Engineering a Nanobody Against a Streptomyces Regulatory Protein

The target was a regulatory protein from Streptomyces, or possibly one domain of it. Its binding site combined a helical face with neighboring strands and loops, and the binder was a nanobody of 124 residues.

Target sequence: MTEAPHPSGTPDVQGAQIRVFSPNAGLVDGVPVTAPPYGDIQDVVLSILQQRAQQMGGPALAAITDDRFGSTIHLLVHPDGSTEQLA

Starting nanobody: QVQLQESGGGLVQAGGSLRLSCTVSGRTDVVGAIGWFRQAAGKGREFVAAMGLLFGTTYHTDSVKGRFTISKDSAKNTMYLQMNSLKPEDTAVYYCAHANNYRGGLRNQKPDNWGQGTQVTVSS

Predicted structure:
Amino acid sequence: MTEAPHPSGTPDVQGAQIRVFSPNAGLVDGVPVTAPPYGDIQDVVLSILQQRAQQMGGPALAAITDDRFGSTIHLLVHPDGSTEQLA
Amino acid sequence: QVQLQESGGGLVQAGGSLRLSCTVSGRTDVVGAIGWFRQAAGKGREFVAAMGLLFGTTYHTDSVKGRFTISKDSAKNTMYLQMNSLKPEDTAVYYCAHANNYRGGLRNQKPDNWGQGTQVTVSS
Repeated sequence: MTEAPHPSGTPDVQGAQIRVFSPNAGLVDGVPVTAPPYGDIQDVVLSILQQRAQQMGGPALAAITDDRFGSTIHLLVHPDGSTEQLA
Repeated sequence: QVQLQESGGGLVQAGGSLRLSCTVSGRTDVVGAIGWFRQAAGKGREFVAAMGLLFGTTYHTDSVKGRFTISKDSAKNTMYLQMNSLKPEDTAVYYCAHANNYRGGLRNQKPDNWGQGTQVTVSS
């Protein structure tokens, strides 16, 4: 894997760090995330990642750790909002 | 390809309870949702309840809130809809459904996969 700078338009290889605590609580890069009334916390998190991807002009990488089960998944979120789960 | 198989429907007296099951096979989208819709005779399908798969957040339409509970048994790849305090107005064919890349607001995001449906009939 070649080391690349993080200019606008390239993927962020370090990615966002997402933690899931409960159906209504989590963190994005250490910052608490909540949903608005009648909102959906999953949509809030994915919207944040999509906005990052749009600003970068390429996919945003996220490592999502579910503290309830101690599991981690890796997700790419593209500027168009599509997603891809990595191993 | 996601395949969904409902079971647990039937005839029940008003005030009674039923538990619907949806067995899921195939690869679900980790950022998807699984939920329940229903269709009464002569009407379109309407949203009942759903669970976003990433956080496990549940959503219910107002008419069933407090009476219906959606839950998951990941070991069995099965979603449940526990229906309590049933009313004749709950009579419908109930469908399990899966949506890829769930972004909230199921009214605005059509499911990608549907089960065959299971009839629930609530008698007076």

Residues are numbered sequentially along each chain, not by an antibody scheme. All structures were computer models, and every effect on binding was predicted from them rather than measured.

The target's helix offered polar residues (Gln42, Asp43, Ser47, Gln50) alongside nonpolar ones (Ile41, Val45, Leu46), with Asp40 just before it. Its strands added Val20, Ile64, Ile73, Leu75, Thr83 and Gln85. In the starting model, the nanobody's CDR1 loop lay against these strands and the helix, CDR2 reached toward target Pro23 and Arg68, and CDR3 met the polar helical face. Every mutation below was made in the nanobody.

Round 1 introduced T28I+R107G, and predicted binding afterward was stronger. Neither position 28 in CDR1 nor position 107 in CDR3 held a steady target contact, before or after. Nearby, however, binder Arg27 gained a hydrogen bond to the backbone of target Gln85 and binder Asp29 packed against that residue, while binder Gly104 lost its backbone bond to target Asp40. The benefit may have come from resettled loops, but neither mutation could be credited alone. This variant became the running best.

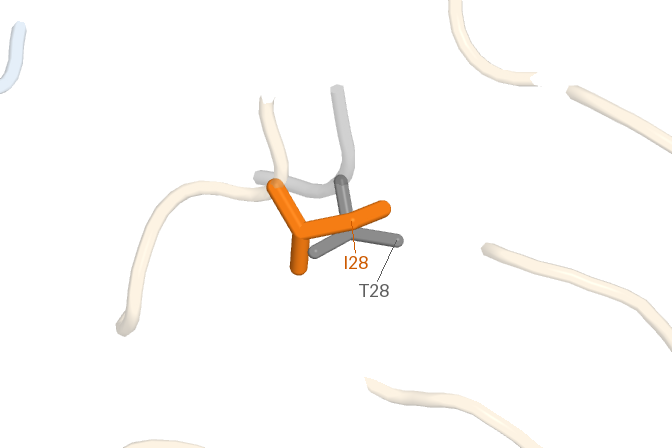
Close-up of T28I, with no target residue near enough to draw; close-ups show old side chains in gray, new ones in orange and target residues in blue. Only one of the repeated predictions is pictured each time, with dashes for its possible hydrogen bonds; a bond that most other predictions lack is treated as absent in the text.

In round 2, following R27Y+G104R, predicted affinity fell sharply relative to the running best. Tyr27 only grazed target Gln85, whose backbone Arg27 had bonded, and the packing of binder Asp29 disappeared too. Arg104 brushed target Asp43 without forming a salt bridge. New packing between binder Tyr102 and target Asp40 evidently did not compensate, and the pair was discarded.

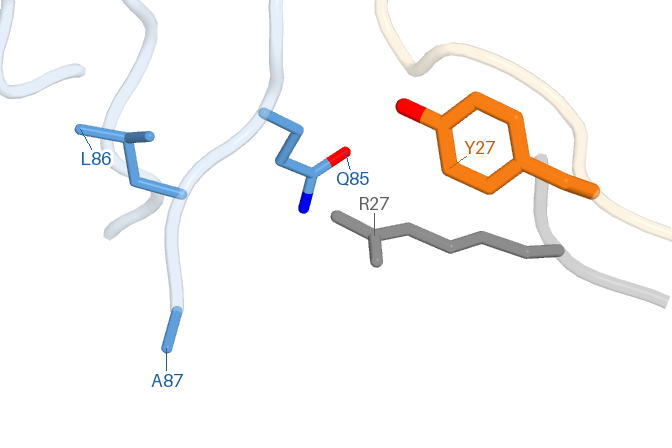
R27Y beside target Gln85, Leu86 and Ala87.

Round 3 tested V31E+Y59N, which was predicted to render the nanobody much less potent at binding. Val31 had rested on target Leu46, Leu75 and Thr83, with its backbone bonded to Gln42, while Tyr59 in CDR2 had packed against and hydrogen-bonded to target Asp40. The variant could not be placed reliably on the target. A carboxylate among leucines is usually costly, and asparagine has less reach than tyrosine, so either change could have contributed.

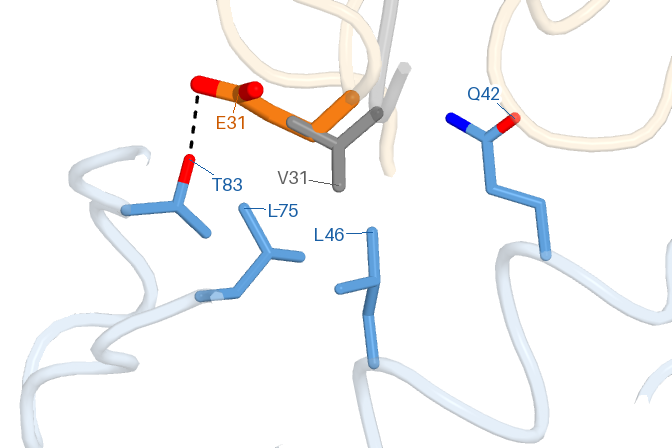
V31E among target Gln42, Leu46, Leu75 and Thr83.

In round 4, the binder carrying R103A showed a large loss of predicted affinity in comparison to the running best. Arg103 in CDR3 had formed a salt bridge with target Asp43, hydrogen-bonded to Ser47 and Gln50, and packed on Leu46. Alanine offers neither the charge nor the reach for this, and no dependable binding arrangement emerged. As a lone substitution, it pointed directly to the importance of the arginine side chain.

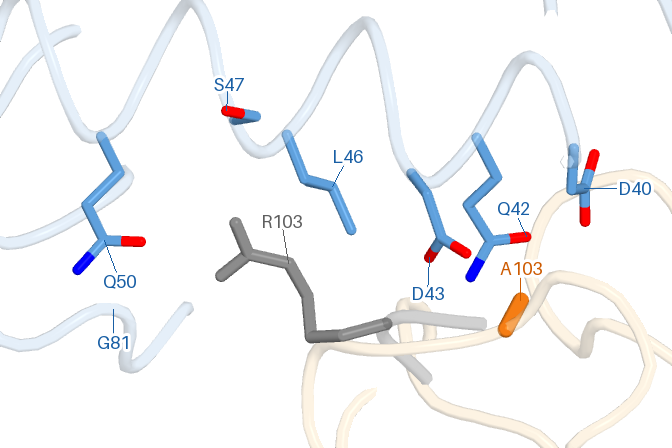
R103A with target residues including Asp43, Leu46, Ser47 and Gln50.

Round 5 brought N101W, after which modelled binding was much weaker. Asn101 had hydrogen-bonded to the backbone of target Gly81, whereas tryptophan made only glancing contact with Gln42 and Leu46. Binder Tyr102 also lost its backbone bond to target Gln42, and binder Arg103 lost its salt bridge and its packing on Leu46. The bulky ring probably displaced this stretch of CDR3.

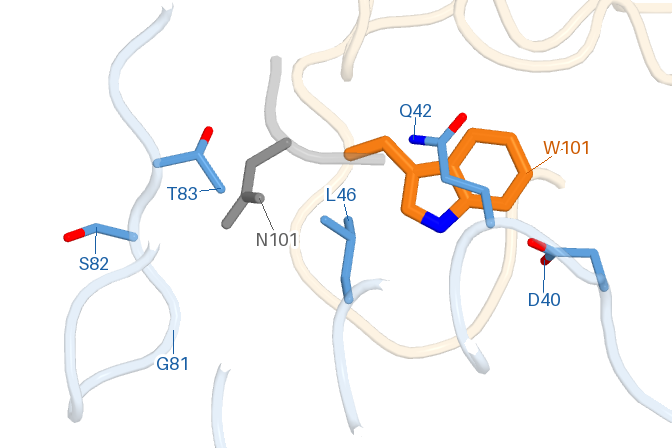
N101W near target Gln42, Leu46, Gly81 and Thr83.

With V30Y in round 6, predicted affinity decreased, taking the running best as reference. Tyrosine still packed on target Ile73 and Gln85, as valine had, but the backbone hydrogen bond to Gln85 was gone. Binder Asp29, Leu54 and Asn101 also lost contacts with target Gln85, Arg68 and Gly81, respectively. Accommodating the rigid ring may have shifted the whole nanobody, and the mutation was dropped.

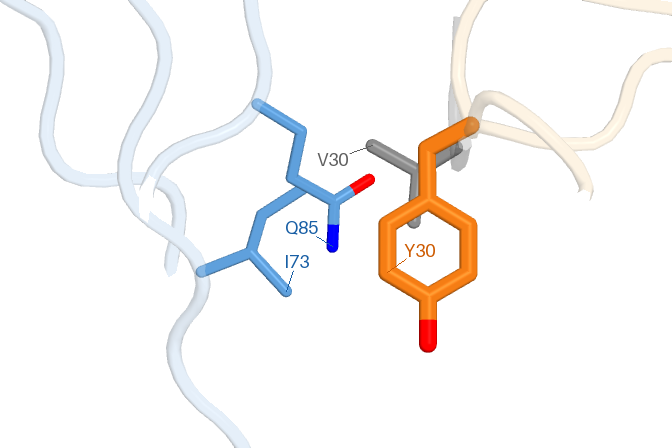
V30Y beside target Ile73 and Gln85.

Round 7 combined V30K+G56L, predicted to make the nanobody a more potent binder than the running best. Gly56 in CDR2 had scarcely reached target Pro23, but Leu56 packed against target Arg68 and Phe69, plausibly covering unused nonpolar surface. The flexible Lys30 gave up packing on target Gln85 yet kept the Ile73 contact and the backbone bond that tyrosine had lost. Binder Asn101 also gained a hydrogen bond to target Thr83. The mutations were not tested separately, and both passed into the new running best.

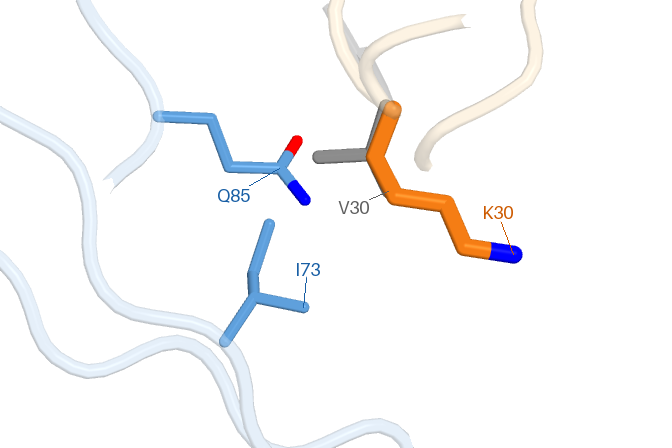
V30K beside target Ile73 and Gln85.

In round 8, the binder carrying L54I suffered a large loss of computed affinity. Leu54 in CDR2 had packed on target Gln42 and Ile64, with backbone bonds to Gln42 and Arg68; the variant had no well-defined placement. Isoleucine is just as large and nonpolar, but branches closer to the backbone. The position therefore seemed to need leucine's shape as well as its hydrophobicity.

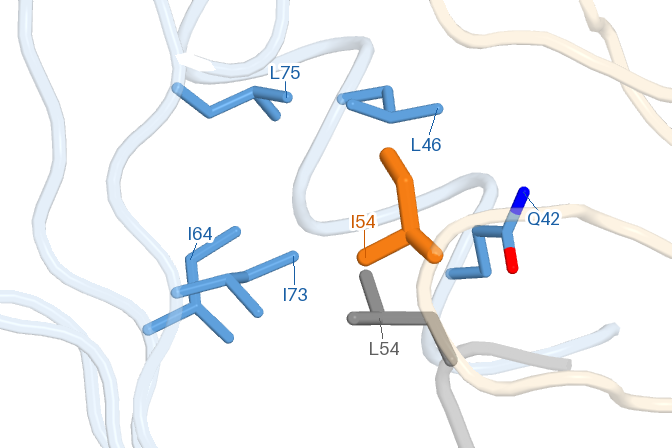
L54I among target Gln42, Leu46, Ile64, Ile73 and Leu75.

Round 9 made the mutation D29N, and binding was predicted to be much weaker. Asp29 had packed on target Gln85, whereas Asn29 hydrogen-bonded to the backbone of Thr83. Meanwhile, binder Leu54 lost its backbone bond to target Arg68, and binder Arg103 no longer packed on target Asp43. A new hydrogen bond thus did not ensure improvement, though the contacts did not fully explain so large a drop.

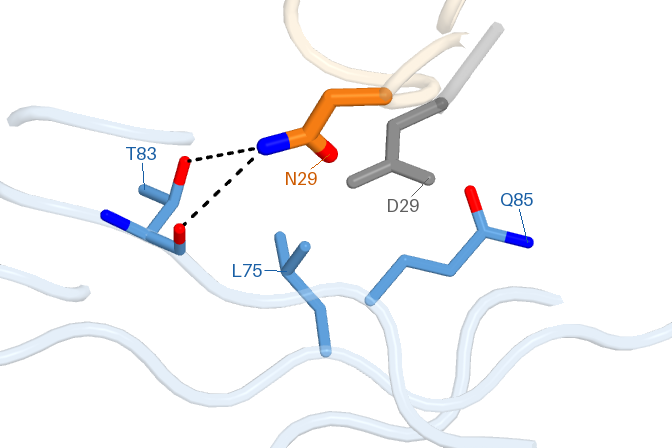
D29N near target Leu75, Thr83 and Gln85.

Following F55P+L56I in round 10, expected affinity dropped steeply against the running best, and the modelled complex became uncertain. Phe55 had nestled among target Val20, Pro23, Ile41, Gln42 and Val45, with its backbone bonded to Arg68. Proline removes the aromatic ring and constrains the backbone, while isoleucine could have disturbed the fit of position 56 against target Arg68 and Phe69. Their separate costs remained unknown.

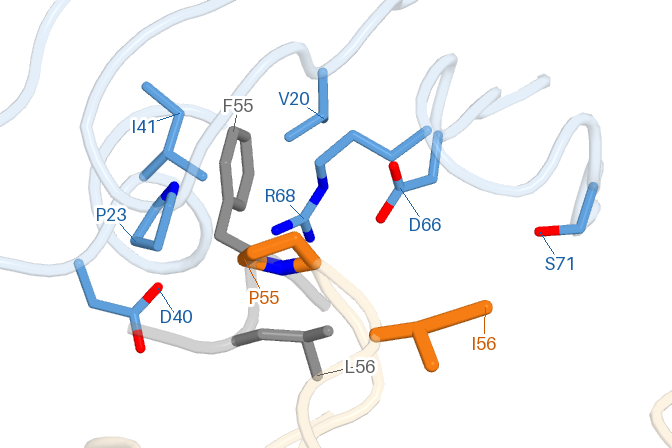
F55P+L56I with target residues including Val20, Pro23, Ile41 and Arg68.

Round 11 paired D29L+G104D, which the models suggested would leave the nanobody far less potent at binding. Asp29 had lain against target Gln85, and Gly104 had just skimmed target Asp40. No trustworthy complex was obtained for the variant. An aspartate near target Asp40 and Asp43 would invite charge repulsion, but round 9 had shown that changing position 29 alone could be damaging.

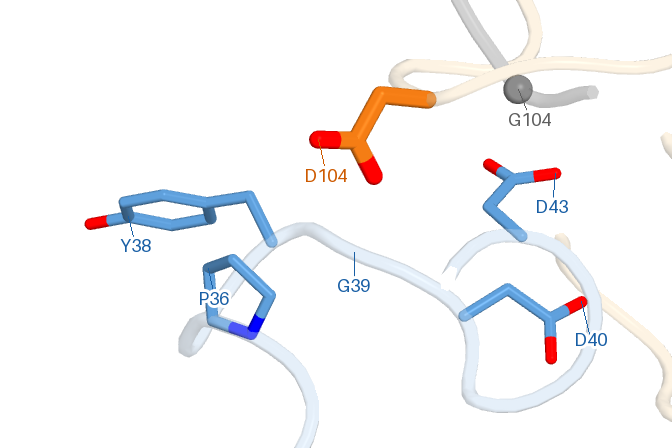
G104D near target Tyr38, Gly39, Asp40 and Asp43.

In round 12, the binder carrying L54K+Y102F showed a severe loss of predicted affinity and no reliable orientation on the target. Lysine put a charge where Leu54 had packed against target Ile64, again abandoning leucine's shape. Tyr102 had bonded to target Gln42 through its backbone, which phenylalanine could in principle also do. Position 54 was the likelier cause, although the pairing left this unproven.

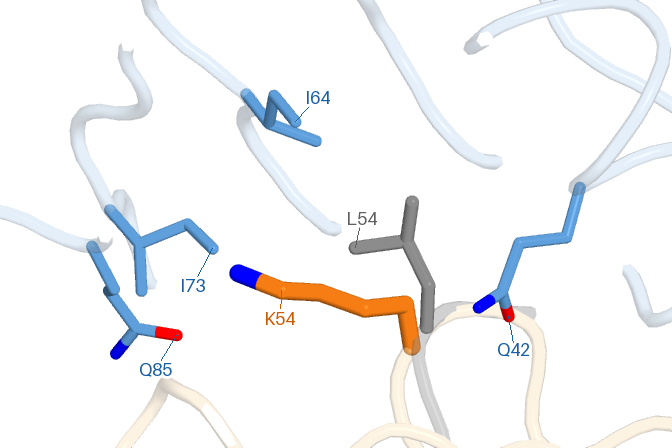
L54K, with the variant laid onto the earlier design's pose, near target Gln42, Ile64, Ile73 and Gln85.

Round 13 introduced D29Y+V31L, and computed binding was much weaker. Tyr29 kept the packing on target Gln85. Leu31 retained its backbone bond to target Gln42 and its contact with Leu75, but traded packing on Leu46 for Gln42 and Thr83. Binder Leu54 lost its hold on target Gln42, and binder Arg27 its bond to Gln85. Although binder Tyr102 and Gly104 gained contacts with target Asp40 and Asp43, the larger side chains apparently upset the fit.

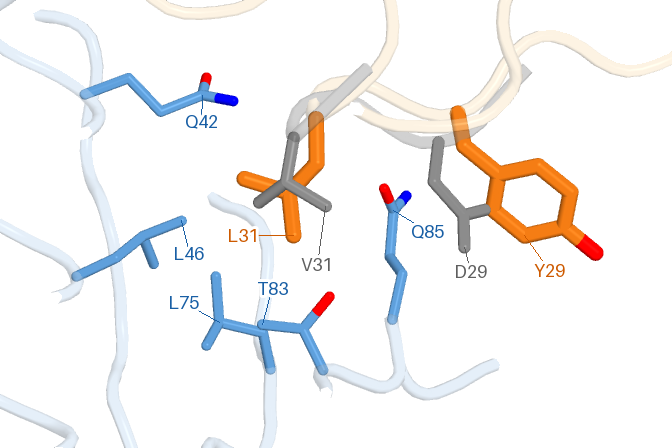
D29Y+V31L with target Gln42, Leu46, Leu75, Thr83 and Gln85.

After F55L+Y59F in round 14, predicted affinity decreased greatly relative to the running best. Leucine would fill less of the space Phe55 had occupied among target Val20, Pro23, Ile41 and Val45. Phenylalanine lacks the hydroxyl with which Tyr59 could bond to target Asp40. Both changes looked conservative, yet together they left the nanobody without a credible docked position.

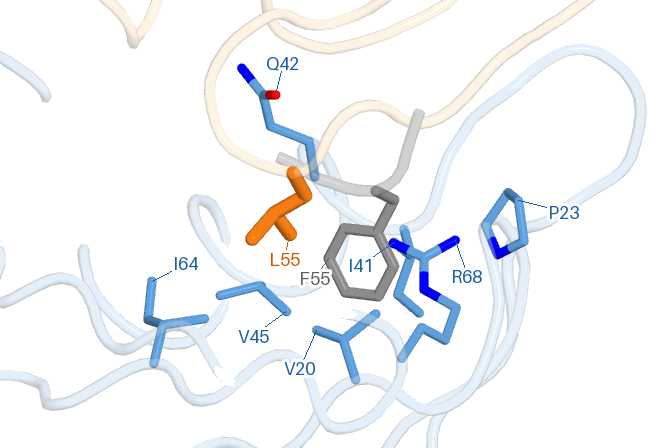
F55L among target residues including Val20, Pro23, Ile41 and Val45.

Round 15 tested R27H+Y102A, predicted to render the nanobody far less potent at binding. Like tyrosine before it, His27 hardly met target Gln85, suggesting that arginine's reach mattered. Ala102 preserved the backbone bond to target Gln42. However, binder Arg103 exchanged its bonds to target Ser47 and Gln50 for one to the Gly81 backbone, and binder Leu54 lost its bond to target Arg68. The missing tyrosine ring may have helped position its neighbor.

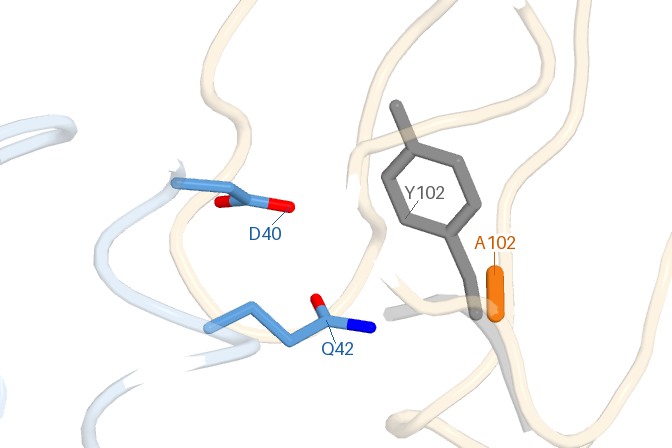
Y102A beside target Asp40 and Gln42.

In round 16, the binder carrying Q109L showed a gain in predicted affinity over the running best. Position 109 in CDR3 had no lasting target contact as either residue, so the effect was presumably indirect. Binder Tyr102 now packed against and hydrogen-bonded to target Asp40, while binder Tyr59 lost its bond to that residue and binder Leu54 lost its contacts with target Gln42. Why this exchange was favorable was unclear. The variant became the running best.

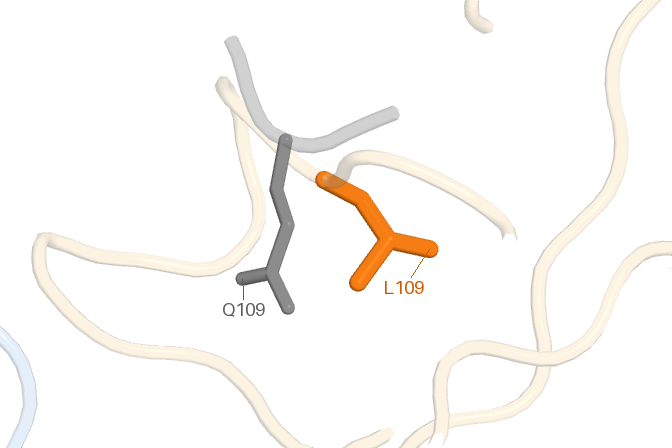
Q109L, with the old binder laid onto the new pose and no target residue near enough to draw.

Round 17 brought L54N+L106A, after which predicted binding was much weaker and the complex poorly defined. Leu54 had still packed on target Ile64, whereas Leu106 in CDR3 had only brushed target Asp40. A polar amide would suit Ile64 poorly, consistent with the earlier preference for leucine, though shortening position 106 might also have unsettled CDR3.

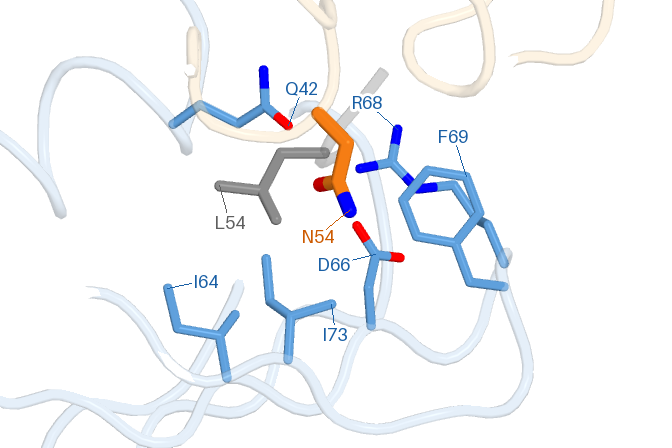
L54N near target residues including Gln42, Ile64, Arg68 and Ile73.

Following V31E+R103Y in round 18, modelled affinity fell far below that of the running best, with no convincing placement on the target. Glutamate again brought charge to where Val31 had packed on target Leu75. Tyrosine could not reproduce the salt bridge from Arg103 to target Asp43, and the arginine's contacts with Leu46 and Ser47 were also at stake. Either mutation might have sufficed to cause the loss.

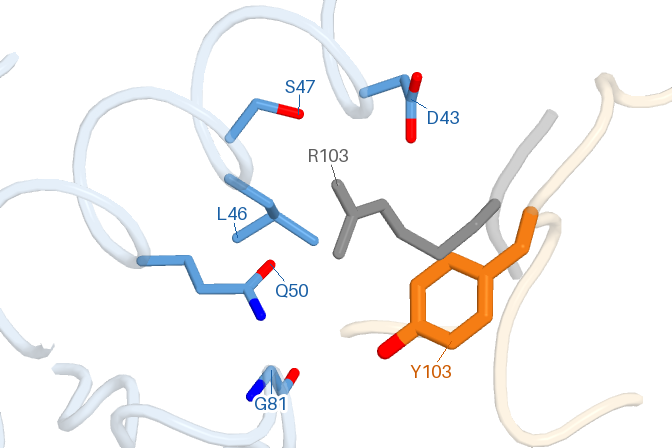
R103Y, with the variant laid onto the earlier design's pose, near target Asp43, Leu46, Ser47 and Gln50.

The best design overall was that of round 16, carrying T28I+V30K+G56L+R107G+Q109L. Its interface was modelled with confidence, and its predicted binding was far stronger than that of the starting nanobody.

Final nanobody: QVQLQESGGGLVQAGGSLRLSCTVSGRIDKVGAIGWFRQAAGKGREFVAAMGLLFLTTYHTDSVKGRFTISKDSAKNTMYLQMNSLKPEDTAVYYCAHANNYRGGLGNLKPDNWGQGTQVTVSS

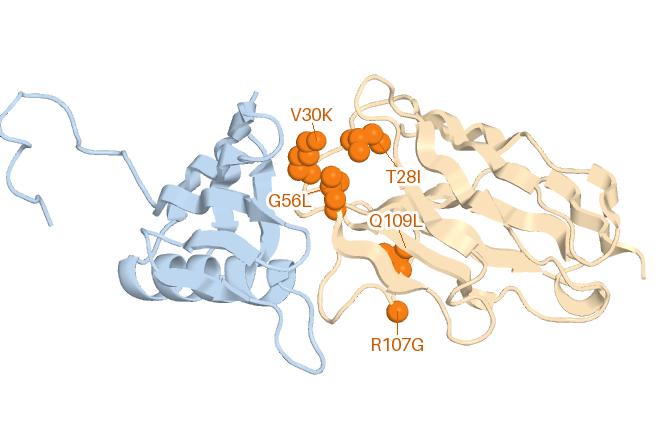
The whole final complex, with the target in pale blue, the binder in pale orange and the side chains that differ from the start as orange spheres.

For this target, the predictions favored a binder with closely fitted nonpolar side chains in CDR2: Leu54 against target Ile64, aromatic Phe55 among target Val20, Pro23, Ile41 and Val45, and Leu56 on target Arg68 and Phe69. Binder Thr57 added a hydrogen bond to the target's Pro23 backbone. In CDR3, they favored a long, positive Arg103 facing target Asp43, Leu46 and Ser47, with Tyr102 engaging target Asp40 and Gln42. In CDR1, they favored a small, nonpolar Val31 on target Leu75, with Arg27, Asp29 and a flexible Lys30 gathered around target Gln85.

The clearest things to avoid, each tested alone, were removing the arginine at binder position 103, altering the branching at 54, neutralizing Asp29, and placing large rings at 30 or 101. Paired mutations also cautioned against charge at 31 or 104 and against replacing Arg27 or Phe55. Predicted gains came from variants that preserved these residues and changed the margins of the interface or loop positions outside it.